Engineer: The target is a CdiI immunity protein domain-containing protein from Bacillota, possibly just one domain of it: MKEIINENQLINLRYFFECYFNVSANYSELDMIVTEYKENESKEYIEGLKSEIELILKINDIELMNNFIKKYAMRNMKYNKIIELLHHIKNNI

The starting design is a 92-residue minibinder: PYEGLFAEMLDMLRDIVYNGPDAEIPLEEEVLEAIYEAIAANLLKLYRDFVAEMEAAKGQMSEAEVEEAVRQLRPKARRHAQMNVSRLRRRQ

Computed backbone of the complex, before any changes:
């Protein structure tokens, strides 16, 4: 069962990466970053981010995930690390 | 509509680096300039991505849609600068 999504459906996830988890952000800082996101962003944005993470995890398009992370989080990540990251963000916002 | 936008983003960044909430904690001038330069490079990427996206959508967007896109870039650039200045200052 394969569905197709595009980046326009992931606006809040893009925003999270571009503002909070980009360039040299370390995994050791992820809990702090998620807390900062939660404290500074509206409930509507947080719910949108949760929905988008659920969507990208459901679709599970590895190429889309890799390209999205490389483009907006500015890093190369292994598939299992991308999955771990997305679950961590979702579970803690 | 986005002429001068990058210069505006850099002015905003300099204000955050030198006059923002974390400015109460003193740092050497050389350190502050290094933080500014690192984040300025990031803002350049945000700006270039924005311009490329606007050019790719040329003829498919109304004037109002372009103005809205510009309006949305400003707070994104500010948030990026705020979070990354705080992070880089904290690592000092």
């Amino acid at each position: 069962m394969k569905e197709i999504i595009n980046e326009n459906q992931l606006i809040n996830l893009r925003y999270f990466f571009e503002c909070y988890f980009n360039v040299s952000a370390n995994y050791s800082e992820l809990d702090m970053i998620v807390t900062e996101y939660k404290e500074n962003e509206s409930k509507e944005y947080i719910e949108g981010l949760k929905s988008e993470i659920e969507l990208i995890l459901k679709i599970n398009d590895i190429e889309l995930m890799n390209n999205f992370i490389k483009k907006y989080a500015m890093r190369n990540m292994k598939y299992n690390k991308i999955i771990e990251l997305l679950h961590h963000i979702k579970n803690n916002i | 509509p986005y002429e001068g936008l990058f210069a505006e983003m850099l002015d905003m960044l300099r204000d955050i680096v030198y006059n923002g909430p974390d400015a109460e904690i003193p740092l050497e001038e050389e350190v502050l300039e290094a933080i500014y330069e690192a984040i300025a490079a990031n803002l350049l990427k945000l700006y270039r991505d924005f311009v490329a996206e606007m050019e790719a959508a040329k003829g498919q967007m109304s004037e109002a849609e372009v103005e809205e896109a510009v309006r949305q870039l400003r707070p994104k650039a500010r948030r990026h600068a705020q979070m990354n200045v705080s992070r880089l200052r904290r690592r000092q």

How does it sit?

Analyst: All structures and binding effects here are inferred by computation, not measured. Binder helix 3 supplies most of the interface. Its K76, R79, H80 and M83 lie around target E18, C19 and Y20, while its R87, R90 and R91 reach the acidic target residues E29 and E36. From helix 2, binder K45 meets target K71 and M74, and binder E53 pairs with target R14.

Engineer: What does K76Q do in helix 3?

Analyst: Predicted affinity falls sharply. The lysine forms a salt bridge with target E18 and rests against Y15 and C19, though it also lies near the target's positive R14. Glutamine yields no reliable pose, so the salt bridge may be worth more than relief from that repulsion.

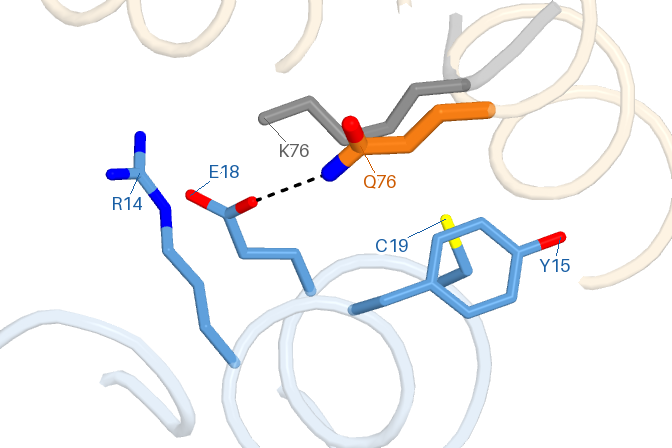
K76Q beside target R14, Y15, E18 and C19, with the old side chain gray, the new one orange and target residues blue. Each close-up shows one of several predicted models, with close polar atoms joined by dashes; the text goes by what most predictions agree on, which may be fewer bonds.

Engineer: And L88F, farther along that helix?

Analyst: Predicted affinity rises. Leucine only grazes target S24, whereas the larger ring settles against it, probably improving the fit. This variant becomes the best design so far.

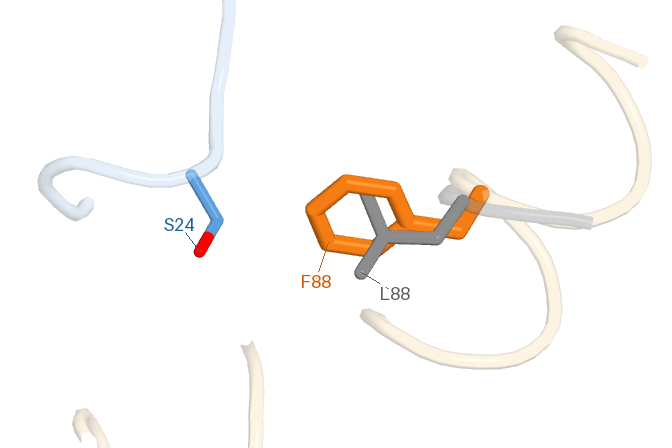
L88F beside target S24.

Engineer: What about K76P?

Analyst: It is predicted to be strongly deleterious. Lysine's pairing with target E18 is no longer possible, and the binder cannot be placed with confidence. Proline may also distort helix 3.

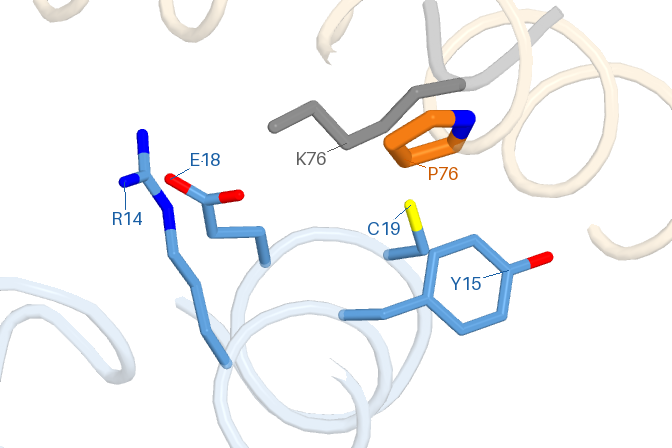
K76P with target R14, Y15, E18 and C19.

Engineer: How does R79Q fare, a helical turn away?

Analyst: Predicted affinity is far lower. Arginine lies along target C19, Y20 and N40 and forms a salt bridge to E41. The variant has no dependable pose, plausibly because glutamine lacks both the reach and the charge.

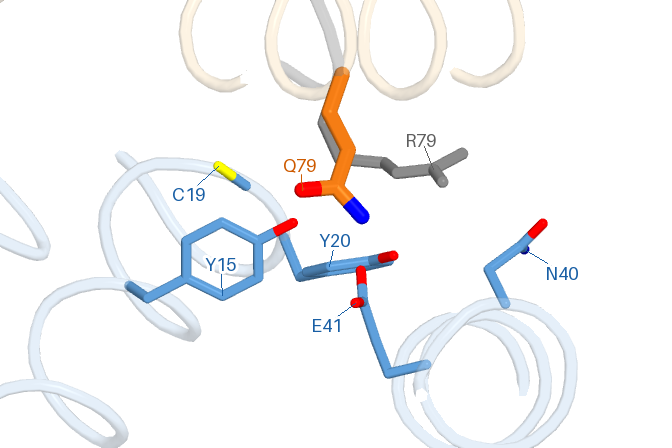
R79Q laid onto the earlier pose, with target Y15, C19, Y20, N40 and E41.

Engineer: And R91I, at the end of helix 3?

Analyst: Predicted affinity falls. Arginine hydrogen-bonds to the backbone of target S24 and pairs with E29, while isoleucine can do neither and merely brushes E29. Binder R87 also shifts its hydrogen bond from the backbone of target Y20 to that of S24 and stops packing against E29.

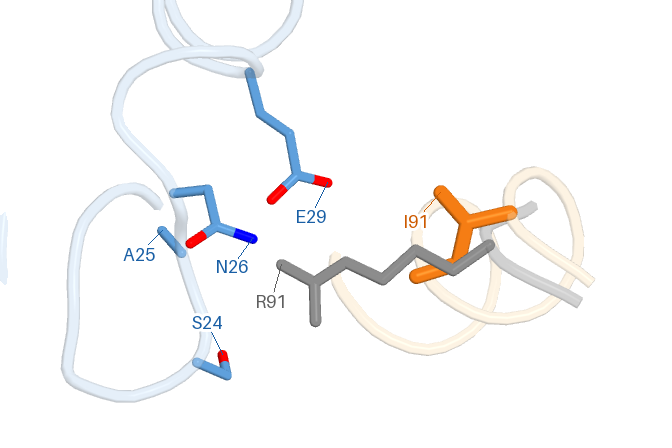
R91I near target S24, A25, N26 and E29.

Engineer: What happens with R79Y?

Analyst: Predicted affinity falls steeply, and no trustworthy pose emerges. Tyrosine is large but rigid and neutral, which suggests that bulk cannot replace arginine's fit along target C19, Y20 and N40 or its charge near E41.

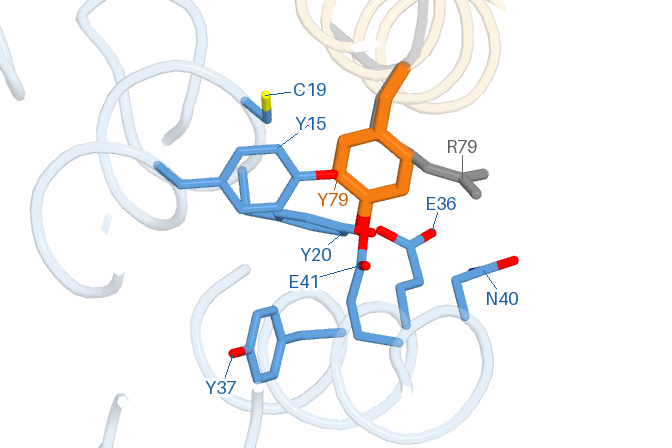
R79Y laid onto the earlier pose, with target Y15, C19, Y20, E36, Y37, N40 and E41.

Engineer: What about P26E, in a binder loop?

Analyst: It is predicted to be neutral. Neither residue keeps contact with the target, and proline stays.

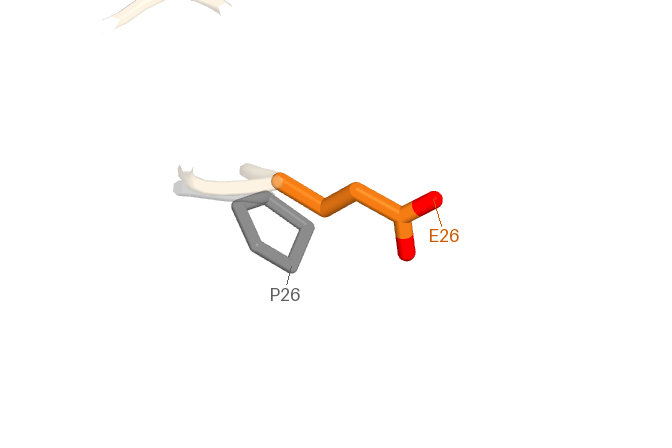
P26E, with no target residue close enough to draw.

Engineer: Back on helix 3, what does R87L do?

Analyst: This substitution is predicted to be beneficial. Arginine's salt bridge to target E29 and hydrogen bond to the Y20 backbone disappear, but leucine keeps the packing against target A25, E29 and I33. Binder M83 now reaches target I33, and binder N84 hydrogen-bonds to the backbone of target C19. The partly nonpolar patch seems to suit leucine, which may let neighboring residues settle closer. R87L joins L88F in the best design so far.

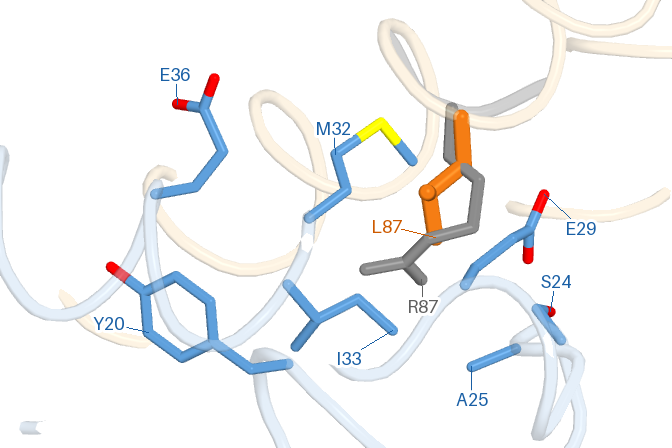
R87L among target Y20, S24, A25, E29, M32, I33 and E36.

Engineer: And L87V at that same position?

Analyst: Predicted affinity is much lower. Leucine's packing against target A25, E29 and I33 gives way to glancing contact with S24, E29 and M32. Valine is probably too short, and a new hydrogen bond from binder N84 to target S24 does not compensate.

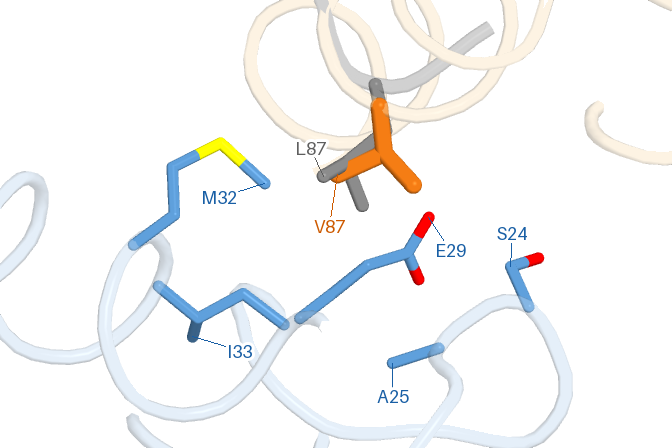
L87V with target S24, A25, E29, M32 and I33.

Engineer: How does K76Y compare with the best design so far?

Analyst: Its predicted affinity is far lower. Tyrosine lies against target Y15, E18 and C19, but offers E18 a hydrogen bond in place of a salt bridge. Binder L46 loses target E18, and binder N84 trades target C19 for S24. Together with glutamine and proline, this points to a need for positive charge here.

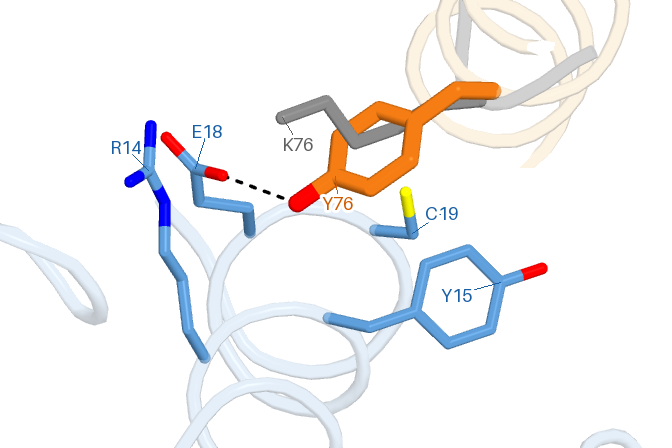
K76Y beside target R14, Y15, E18 and C19.

Engineer: What about E53T, on helix 2?

Analyst: It is predicted to be deleterious. Glutamate forms a salt bridge with target R14, whereas the short, neutral threonine makes no lasting contact. Losing that pair is the likely cost.

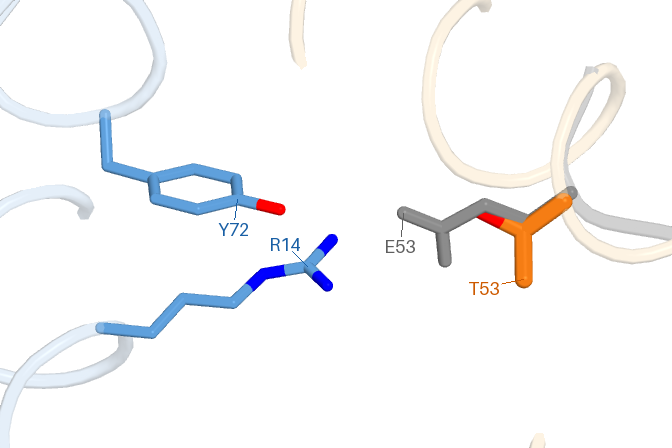
E53T with target R14 and Y72.

Engineer: And R91K?

Analyst: Predicted affinity is lower. Lysine keeps both the hydrogen bond to the target's S24 backbone and the E29 salt bridge, so its own contacts do not explain the result. Changes elsewhere might: despite some new contacts, binder N42 and F88 lose their interactions with target S24, and binder R90 loses its salt bridge to target E36.

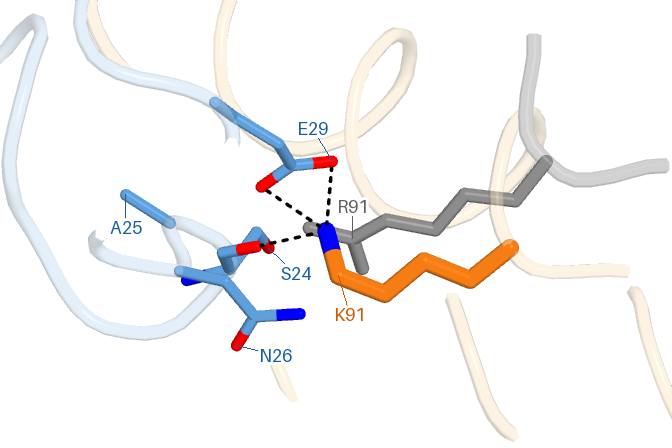
R91K near target S24, A25, N26 and E29.

Engineer: What does L87F do?

Analyst: Predicted affinity falls a long way. The ring still contacts target A25 and I33, with M32 replacing E29. However, binder M83 loses target I33, binder N84 switches from target C19 to S24, and binder R90 no longer pairs with target E36. Phenylalanine may be bulky enough to displace its neighbors.

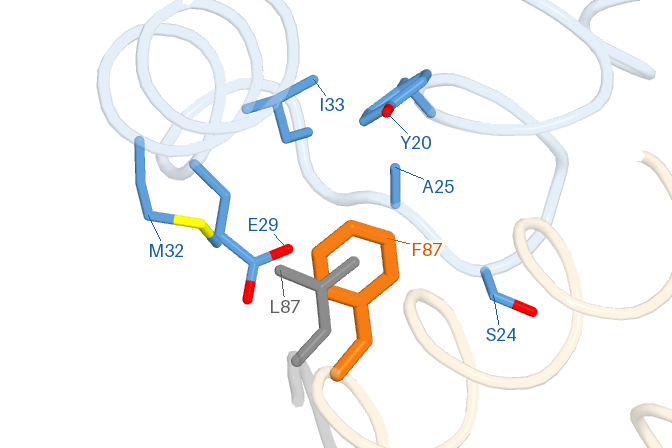
L87F among target Y20, S24, A25, E29, M32 and I33.

Engineer: What about R79Y now that the binder carries L87?

Analyst: It is again predicted to be strongly deleterious. Here arginine lies along target C19, Y20 and N40 and hydrogen-bonds to Y20, while tyrosine leaves the pose uncertain. The salt bridge to target E41 is absent from this comparison, so arginine's shape and hydrogen bonding probably matter too.

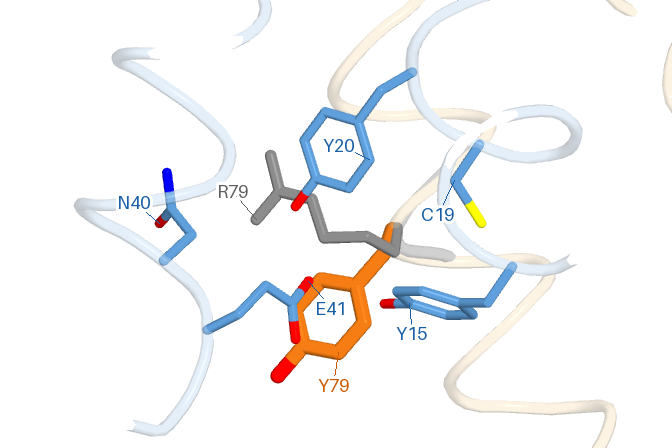
R79Y laid onto the earlier pose, with target Y15, C19, Y20, N40 and E41.

Engineer: And K45Q, on helix 2?

Analyst: Predicted affinity falls. Glutamine still rests on target M74 but lacks lysine's hydrogen bond to the backbone of target K71, perhaps because it is shorter. Binder N84 also loses its bond to target C19.

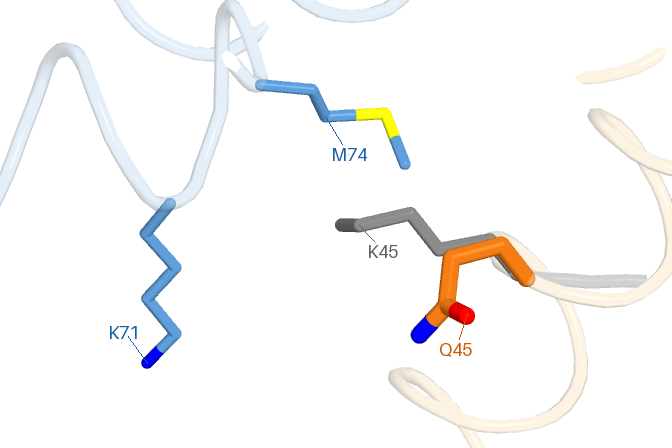
K45Q beside target K71 and M74.

Engineer: What does P1G do at the binder's N-terminus?

Analyst: Predicted affinity is higher. Neither residue has a persistent target contact, so the contacts offer no explanation. P1G is carried forward into the best design so far.

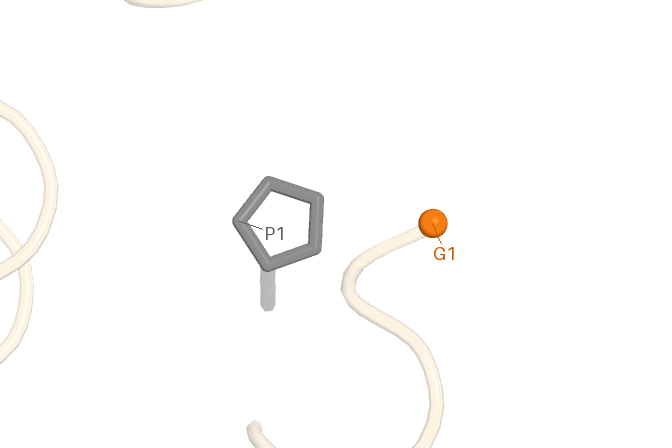
P1G, with the old binder laid onto the new pose and no target residue close enough to draw.

Engineer: And A34D, on helix 2?

Analyst: Predicted affinity is essentially unchanged. Neither side chain steadily engages the target, and alanine is kept.

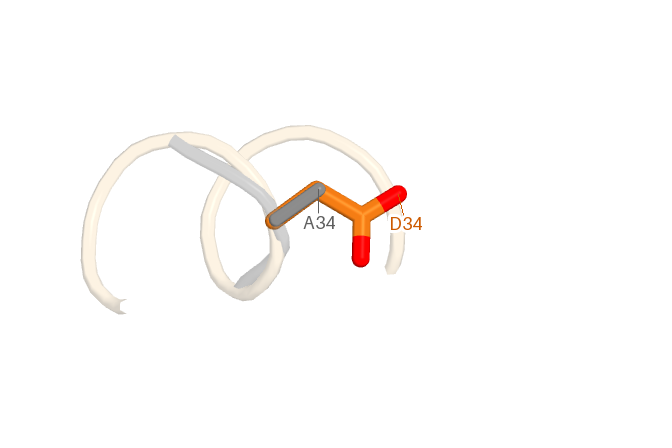
A34D, with no target residue close enough to draw.

Engineer: Which design is best overall?

Analyst: The one carrying P1G, R87L and L88F, which has a confidently modelled interface and far higher predicted affinity than the start: GYEGLFAEMLDMLRDIVYNGPDAEIPLEEEVLEAIYEAIAANLLKLYRDFVAEMEAAKGQMSEAEVEEAVRQLRPKARRHAQMNVSLFRRRQ

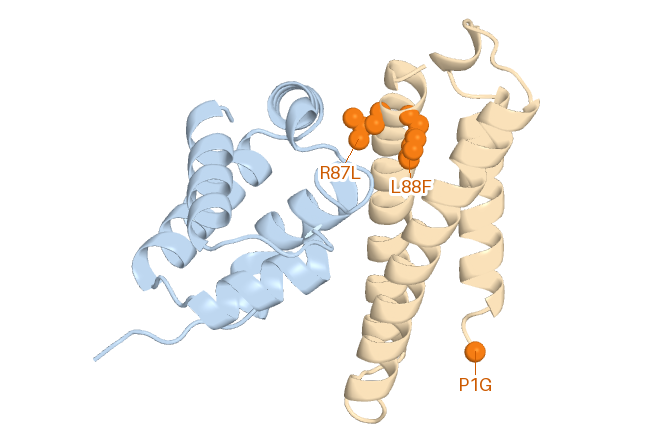
The whole final complex, with the target pale blue, the binder pale orange and the side chains that differ from the start as orange spheres.

Engineer: What does this target want from a binder?

Analyst: The predictions favor long, positive side chains on binder helix 3: K76 facing target E18, R79 along target C19 and Y20 toward E41, and R91 at target S24 and E29, where even lysine falls short. At binder position 87 they favor a medium-sized hydrophobic residue, leucine, against target A25 and I33, and at binder position 88, phenylalanine against target S24. On helix 2, they favor keeping binder K45 for the backbone of target K71 and binder E53 for target R14. They disfavor the uncharged replacements tried at binder positions 45, 53, 76, 79 and 91, most strongly at 76 and 79, and a side chain at 87 as small as valine or as bulky as phenylalanine.